# Design review: a minibinder against a DUF3088 domain-containing protein

The target is a DUF3088 domain-containing protein from the PVC group of bacteria, and the sequence used here may be a single domain of it.

Target sequence: MAARDQLFLLPPLFPDPRAGLGPYHCPECLQVEGLLAAFPFLRDRVEVRYVDFPRPRADVVALIGTENQSCPVLVFAGEPPAGFAAAGRAPSGRSFASGYAAIAAAFAAAHGTSLPHP

The site is a proline-rich surface made mostly of loops, and the binder is a 66-residue miniprotein that faces it with three helices.

Starting binder sequence: MKPPTEMTHSEAARLYFRYKKAKGLENPTTKALERELTRRYEQASQGDPFFAAYREAAAEYLPSLQ

Backbone model:
């Protein structure tokens, strides 16, 4: 089967020893969850993967390296979609979209979902 | 209450949130639970069942999440 793009998210309600037990959420991960809720078909188009807060986030690092492990991040299975110009490029050669705004633009280009309101 | 080190992840996290809500962060039992949860966090790596247990306990004590 063709590989899907992989979307890495932090689930909400995590502790962070530098800030205390919280619980906390990642604001941008919640924004991406909002896209998944608004456009449920996206869960059939991308592989959603949850990772725990502490670094290293090994599954992300394995794909795009330690410098690019911030979540949320969308790791493309192949080339970035046509019309999406903001992809990062990892040392491995993999392309990715880091952060809510880039991910929303990539979804719009690949899957026809809405753009963030300016 | 048994020592926090002898509790499961779920027991320790649920009691932490219960005591925090009922007695506050300065309560000695709340602090003992906080220290133990912090120690578990510091030893955990990706996929450790501690994170799911913590999230479930936190959700139980937040309005509108369950």
């Amino acid at each position: 089967m063709a590989a899907r793009d992989q979307l890495f998210l932090l689930p909400p309600l995590f502790p962070d020893p530098r800030a205390g037990l919280g619980p906390y959420h990642c604001p941008e991960c919640l924004q991406v969850e909002g896209l998944l809720a608004a456009f449920p078909f996206l869960r059939d188009r991308v592989e959603v993967r949850y990772v725990d807060f502490p670094r290293p986030r090994a599954d992300v690092v394995a794909l795009i390296g330690t410098e690019n492990q911030s979540c949320p991040v969308l790791v493309f299975a192949g080339e970035p979609p046509a019309g999406f110009a903001a992809a990062g490029r990892a040392p491995s050669g993999r392309s990715f979209a880091s952060g809510y705004a880039a991910i929303a633009a990539a979804f719009a280009a690949a899957h026809g979902t809405s753009l963030p309101h300016p | 209450m048994k020592p926090p080190t002898e509790m499961t992840h779920s027991e320790a996290a649920r009691l932490y949130f219960r005591y925090k809500k009922a007695k506050g962060l300065e309560n000695p039992t709340t602090k003992a639970l906080e220290r133990e949860l912090t120690r578990r966090y510091e030893q955990a790596s990706q996929g450790d069942p501690f994170f799911a247990a913590y999230r479930e306990a936190a959700a139980e004590y937040l309005p509108s999440l369950q």

Two stretches of the target form the site. One is largely nonpolar and includes P11, P12, L13, F14, P15, P17, L21, G22 and P23. The other mixes nonpolar and charged residues: V51, D52, F53, P54, P56, R57 and A58.

Nothing here is measured in an assay; all structures and effects on binding are a model's predictions. Each trial edits the best design so far, called the template, and is compared with it. Edits always refer to binder positions.

## Trial 1: Y41->D + S45->N

Binder Y41, on helix 2, lies against target P15, P17 and P54, while S45, in the following loop, has no consistent partner. The pair is predicted to weaken binding greatly.

The variant cannot be placed on the target with confidence. A short, charged aspartate is probably a poor substitute for an aromatic face against proline rings, although an effect of the loop edit cannot be excluded.

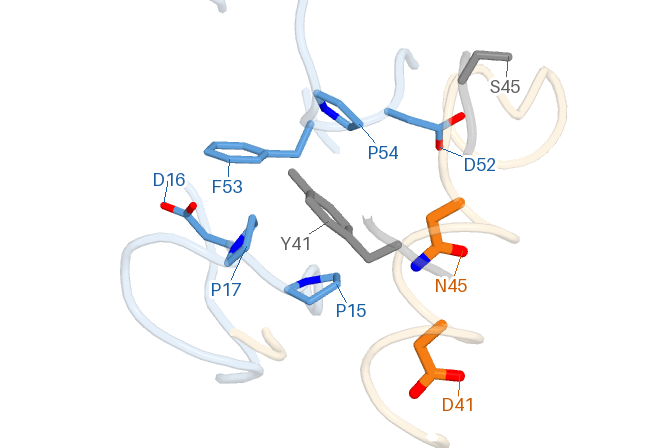
Y41->D + S45->N is laid onto the template's pose, with old side chains in gray, new ones in orange and target residues, including P15, P17 and P54, in blue. Here and below, any dashes link polar atoms that lie close in one sampled model; the text counts only contacts that most of the models share.

## Trial 2: L37->F + F51->Y

Binder L37 touches target L21, and binder F51, on helix 3, rests on target D52 and P54. This variant scores far below the template.

F37 has no steady hold on the target, whereas Y51 keeps the old partners and adds target P15. The lost leucine contact is one plausible cost, and partly burying a new hydroxyl is another.

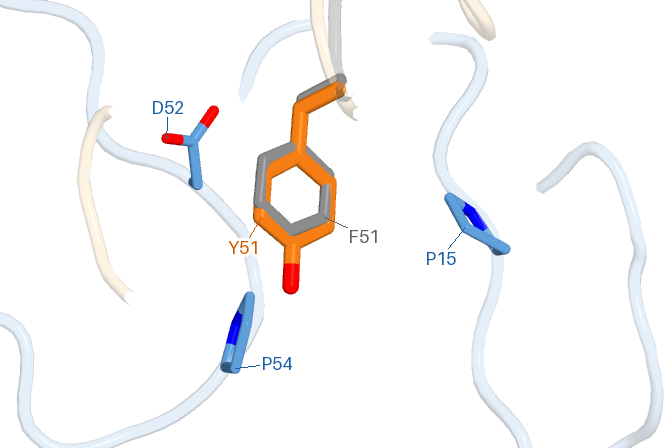
F51->Y is shown with target P15, D52 and P54.

## Trial 3: F51->Y + R55->E

The ring over target D52 and P54 again gains a hydroxyl, now alongside a charge reversal at binder R55, which runs along target P11 and L13. Predicted binding is sharply reduced.

Y51 again adds target P15. E55 keeps arginine's partners but sits near the like charge of target D52, which suggests repulsion. Packing also shifts elsewhere: binder Y41 loses target P54, and binder Y54 trades target L13 and F14 for L21.

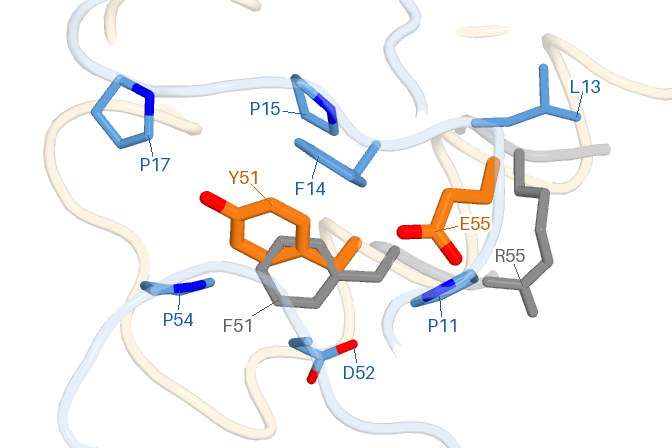
F51->Y + R55->E appears with target P11, L13, P15, D52 and P54.

## Trial 4: L37->A + Y54->H

Binder Y54 sits among target L13, F14, P15 and P23 and hydrogen-bonds to the backbone of target L21, the residue that binder L37 touches. The edited design falls far below the template in score.

No reliable pose emerges. Alanine offers less nonpolar surface than leucine, and histidine is smaller and more polar than tyrosine, so both may fit this hydrophobic patch poorly.

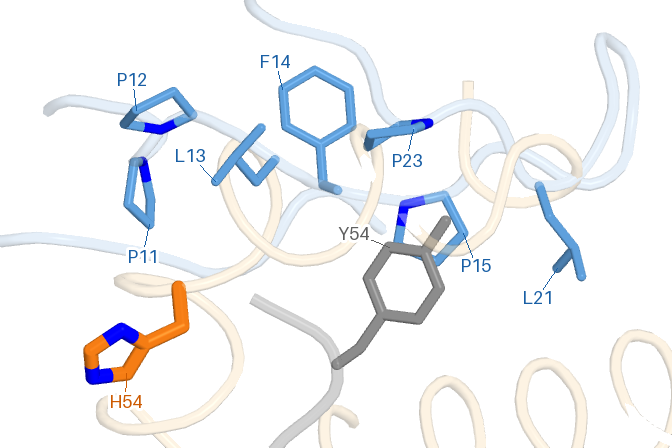
Y54->H is overlaid on the template's pose among target L13, F14, P15, L21 and P23.

## Trial 5: Y41->F + A58->F

Binder Y41 covers target P15, P17 and P54, and the small binder A58 fits against target L13 and P23. Together the edits are predicted to weaken binding substantially.

The binder's placement becomes uncertain. Phenylalanine may be too bulky where a methyl group already reaches the target, but the missing hydroxyl at binder position 41 could also matter.

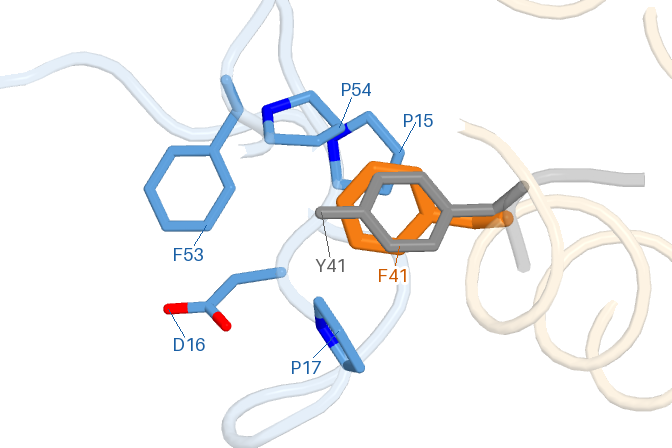
Y41->F is drawn beside target P15, P17, F53 and P54.

## Trial 6: Q46->R + R55->G

Binder Q46, in a loop, hydrogen-bonds to the backbone of target D52 and P54 and leans on target D52 and R57. Binder R55 contacts target P11 and L13. Predicted binding is much reduced, and the complex has no dependable model.

Arginine may fail to reproduce the amide's hydrogen bonds while bringing positive charge toward target R57. Glycine removes a packing side chain and tends to destabilize helices, so either edit could be responsible.

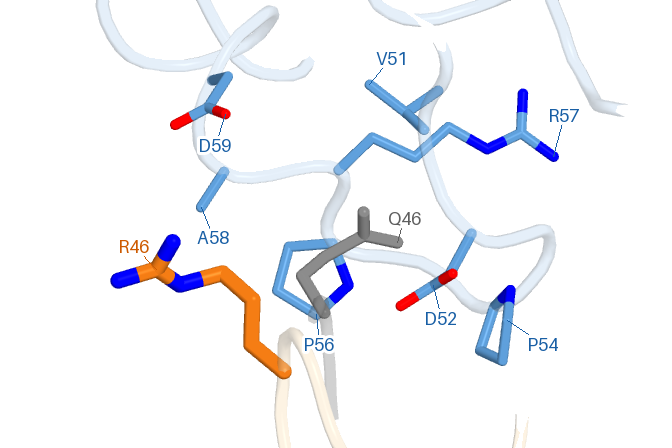
Q46->R is shown near target D52, P54, R57 and D59.

## Trial 7: F51->V + Y54->M

Two rings on binder helix 3 are replaced: F51, over target D52 and P54, and Y54, amid target L13, F14, P15 and P23. The result scores far below the template.

With no trustworthy pose, the explanation rests on chemistry. Valine is short and less favorable in a helix, and flexible methionine lacks the flat face that probably suits these prolines.

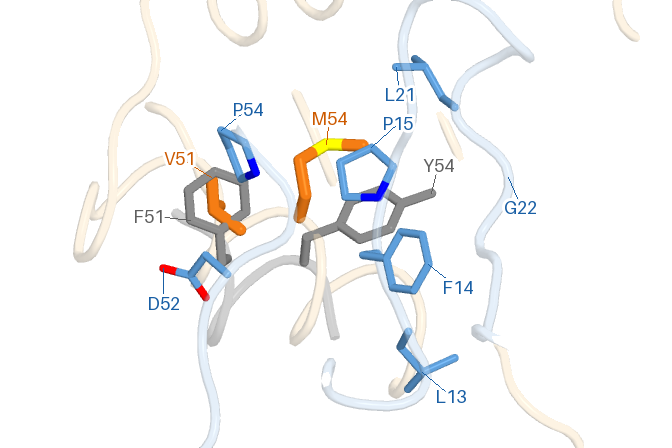
F51->V + Y54->M appears with target L13, F14, P15, D52 and P54.

## Trial 8: L37->V + G47->R

Binder L37 meets target L21, and binder G47 hydrogen-bonds through its backbone to target D52. Predicted binding is reduced, plainly but not drastically.

Both interactions survive, and binder F51 gains target P15. R47 forms a salt bridge with target D59 but also approaches target R49. That repulsion, the loss of glycine's backbone freedom or valine's shorter reach may outweigh the new ion pair.

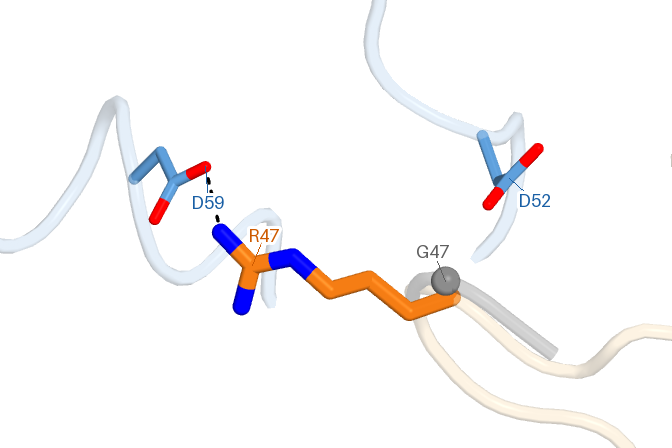
G47->R is drawn with target D52 and D59.

## Trial 9: D48->Q + R55->H

Binder D48 only grazes target D52 from a loop, while binder R55 lies along target P11 and L13. The combination is predicted to weaken binding by a wide margin.

No bound arrangement is convincing. Histidine lacks arginine's length and is mostly neutral, which may cost packing or charge attraction. D48 might also help stabilize the start of the binder's third helix.

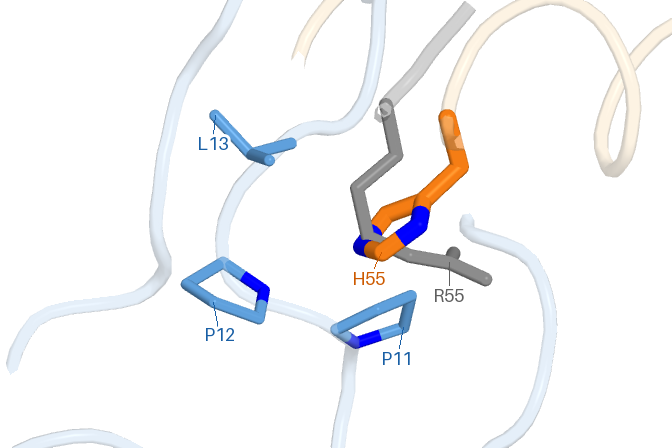
R55->H is shown against target P11, P12 and L13.

## Trial 10: Y54->M + R55->M

Methionine replaces both binder Y54, which contacts target L13, F14, P15, P23 and the L21 backbone, and binder R55, which contacts target P11 and L13. The design scores far below the template.

M55 retains its partners, but M54 reaches only target P15 and L21. Binder A58 and L62 both lose target L13, although binder F51 gains target P15. The pattern suggests that helix 3 seats less well without the ring, the positive charge or both.

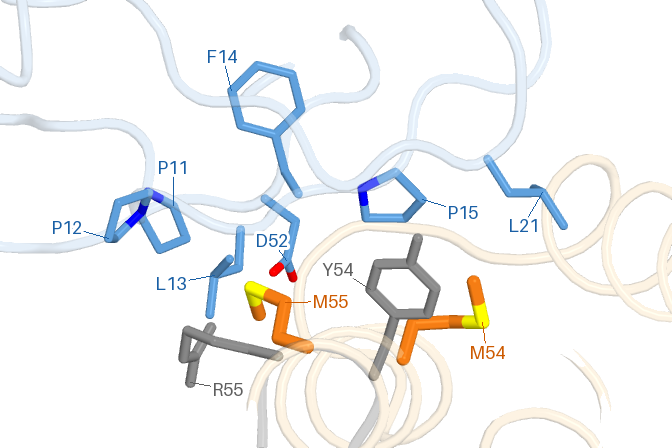
Y54->M + R55->M appears among target P11, L13, F14, P15 and L21.

## Trial 11: N27->D + T38->I

Binder N27 is a loop residue with no lasting target contact, and binder T38, on helix 2, just brushes target L21. Predicted binding is improved, and both edits enter the template.

I38 now lies against target P17 and L21, and binder F51 picks up target P15. A larger, nonpolar side chain at position 38 plausibly extends the hydrophobic interface. D27 still has no regular partner, but an indirect contribution remains possible.

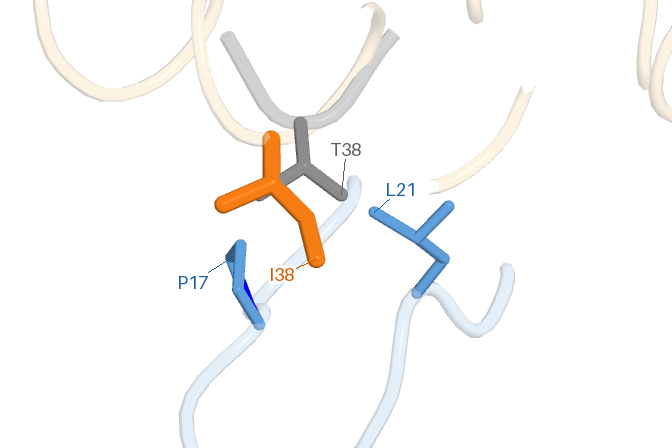
T38->I is drawn with target P17 and L21.

## Trial 12: F51->K + Y54->Q

In the new template, binder F51 touches target P15, D52 and P54, and binder Y54 remains among target L13, F14, P15 and P23. These edits are predicted to weaken binding severely.

The variant has no well-defined position on the target. Flexible polar chains probably cannot replace the rings' packing, whatever attraction lysine might have for target D52.

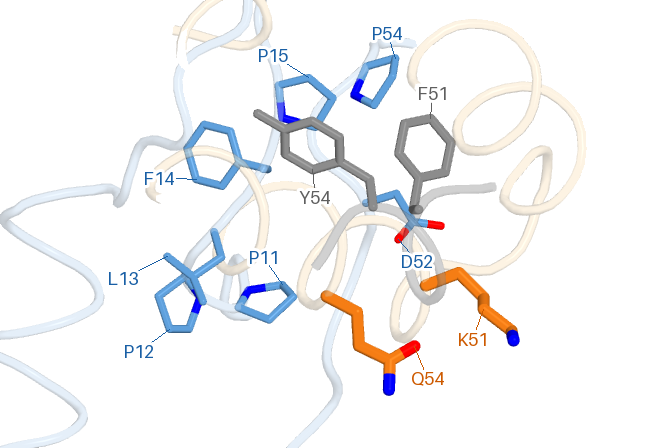
F51->K + Y54->Q is laid onto the template's pose near target L13, F14, P15, D52 and P54.

## Trial 13: E34->Q + F51->M

Binder E34 flanks target L21, and binder F51 spans target P15, D52 and P54. Predicted binding is greatly reduced.

Q34 still touches target L21. M51 keeps target D52 and P54 but loses P15, while binder Y41 gains target F53. These modest shifts do not explain so large a drop; ring shape or the lost negative charge may matter.

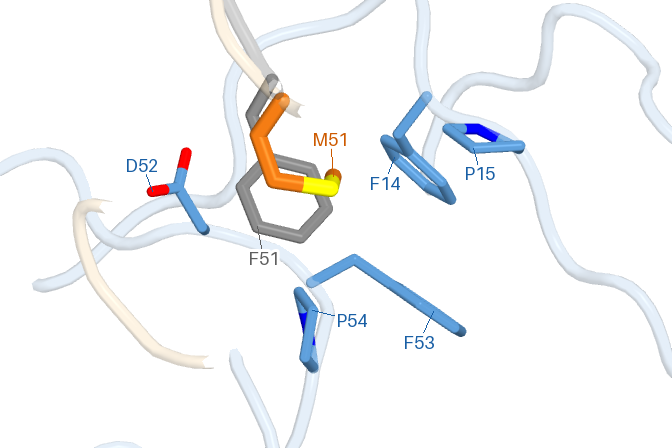
F51->M is shown with target P15, D52, F53 and P54.

## Trial 14: Y54->F + P63->A

Binder Y54 combines packing against target L13, F14, P15 and P23 with a hydrogen bond to the target L21 backbone. Binder P63, late in helix 3, has no stable target contact. The variant scores far above the template and replaces it.

F54 gives up the hydrogen bond, keeps all the packing partners and now rests against target L21 too. Binder F51 loses target P15, and A63 stays off the interface. The patch may prefer a wholly nonpolar ring, which has no hydroxyl to strip of water. Replacing proline may also steady the helix, so the credit cannot be assigned to either edit alone.

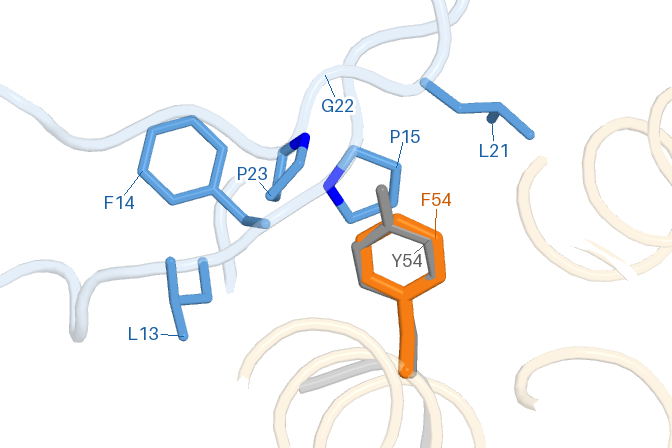
Y54->F appears among target L13, F14, P15, L21, G22 and P23.

## Trial 15: Y16->I + E34->M

Binder Y16, on helix 1, and binder E34, on helix 2, both border target L21. Changing them is predicted to weaken binding greatly.

No credible pose is found, even though both replacements are hydrophobic. The fit around target L21 may depend on shape, or the original residues may help hold the binder's helices together.

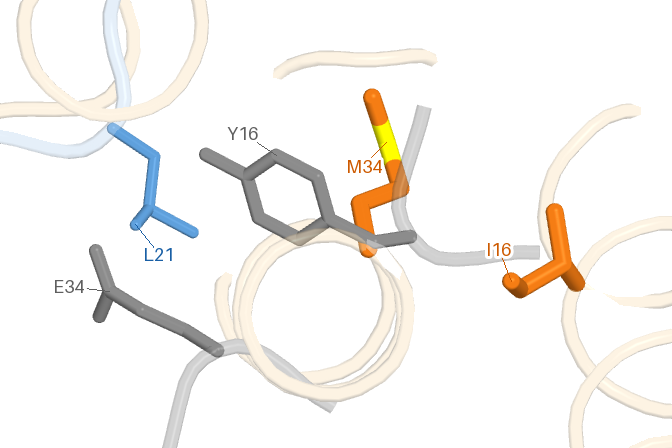
Y16->I + E34->M is overlaid on the template's pose beside target L21.

## Trial 16: Y41->H + G47->N

Binder Y41 bridges target P15, P17 and P54, and the backbone of binder G47 bonds to target D52. This pair scores far below the template, with no secure placement.

Histidine may cover the prolines less well than tyrosine, and asparagine may disturb a loop shape that glycine adopts easily.

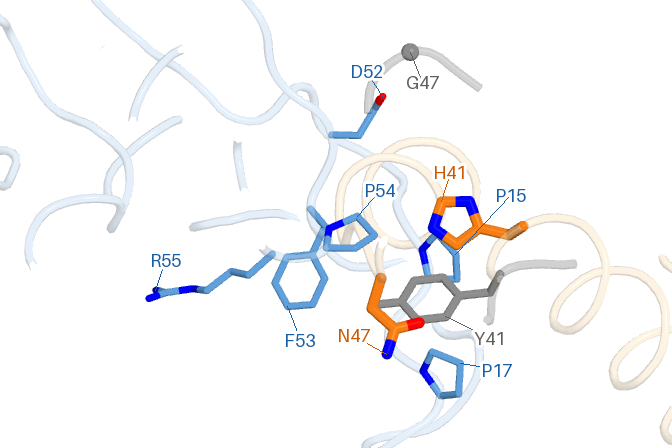
Y41->H + G47->N is laid onto the template's pose near target P15, P17, D52 and P54.

## Trial 17: F54->H + A59->L

Binder F54 nestles among target L13, F14, P15, L21 and P23, while binder A59 scarcely reaches target L13. Predicted binding is sharply reduced.

The bound geometry is unresolved, as it is with histidine in trial 4. A polar ring probably suits this patch poorly, though leucine's added bulk could contribute.

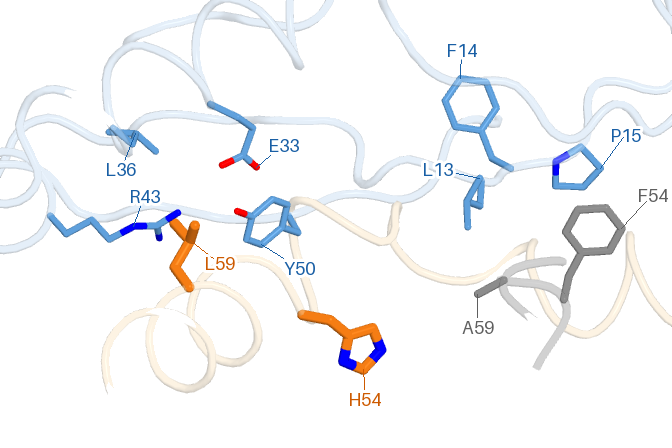
F54->H + A59->L is overlaid on the template's pose with target residues including L13, F14 and P15.

## The resulting design

The best design comes from trial 14. It carries N27->D + T38->I + Y54->F + P63->A and scores far above the starting binder.

Final binder sequence: MKPPTEMTHSEAARLYFRYKKAKGLEDPTTKALERELIRRYEQASQGDPFFAAFREAAAEYLASLQ

Its interface is predicted with confidence and preserves most of the original contacts. In this model, binder I38 keeps target P17 as its steady partner, and binder L62 lies against target P23 instead of L13.

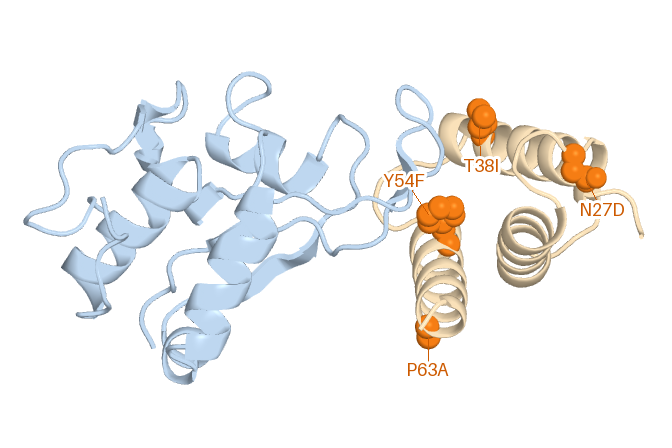
The final complex is shown with the target in pale blue, the binder in pale orange and side chains that differ from the start as orange spheres.

## What this target wants from a binder

The predictions favor aromatic rings laid over the target's proline-rich loops. Binder F54 covers the patch around target L13, F14 and P23, binder Y41 spans target P15, P17 and P54, and binder F51 rests on target D52 and P54. Because every trial pairs two edits, these preferences for individual positions are inferences.

Around the rings, the favored binder has aliphatic L37 and I38 facing target L21 and P17, with binder Y16 and E34 also bordering that leucine. Binder F17, L62 and the small A58 meet target P23, and the long, positive R55 of the binder runs along target P11 and L13. Hydrogen bonds come from binder K20 to the target G22 backbone, from binder Q46 to the target D52 and P54 backbone, and from the binder G47 backbone to target D52.

On the binder, the predictions argue against histidine or nonaromatic residues at positions 41 and 54, nonaromatic residues at 51, bulk at 58, and the loss of R55 or G47. Even conservative swaps call for care: the design with Y54->F scores far above its template, while those with Y41->F or F51->Y score far below theirs.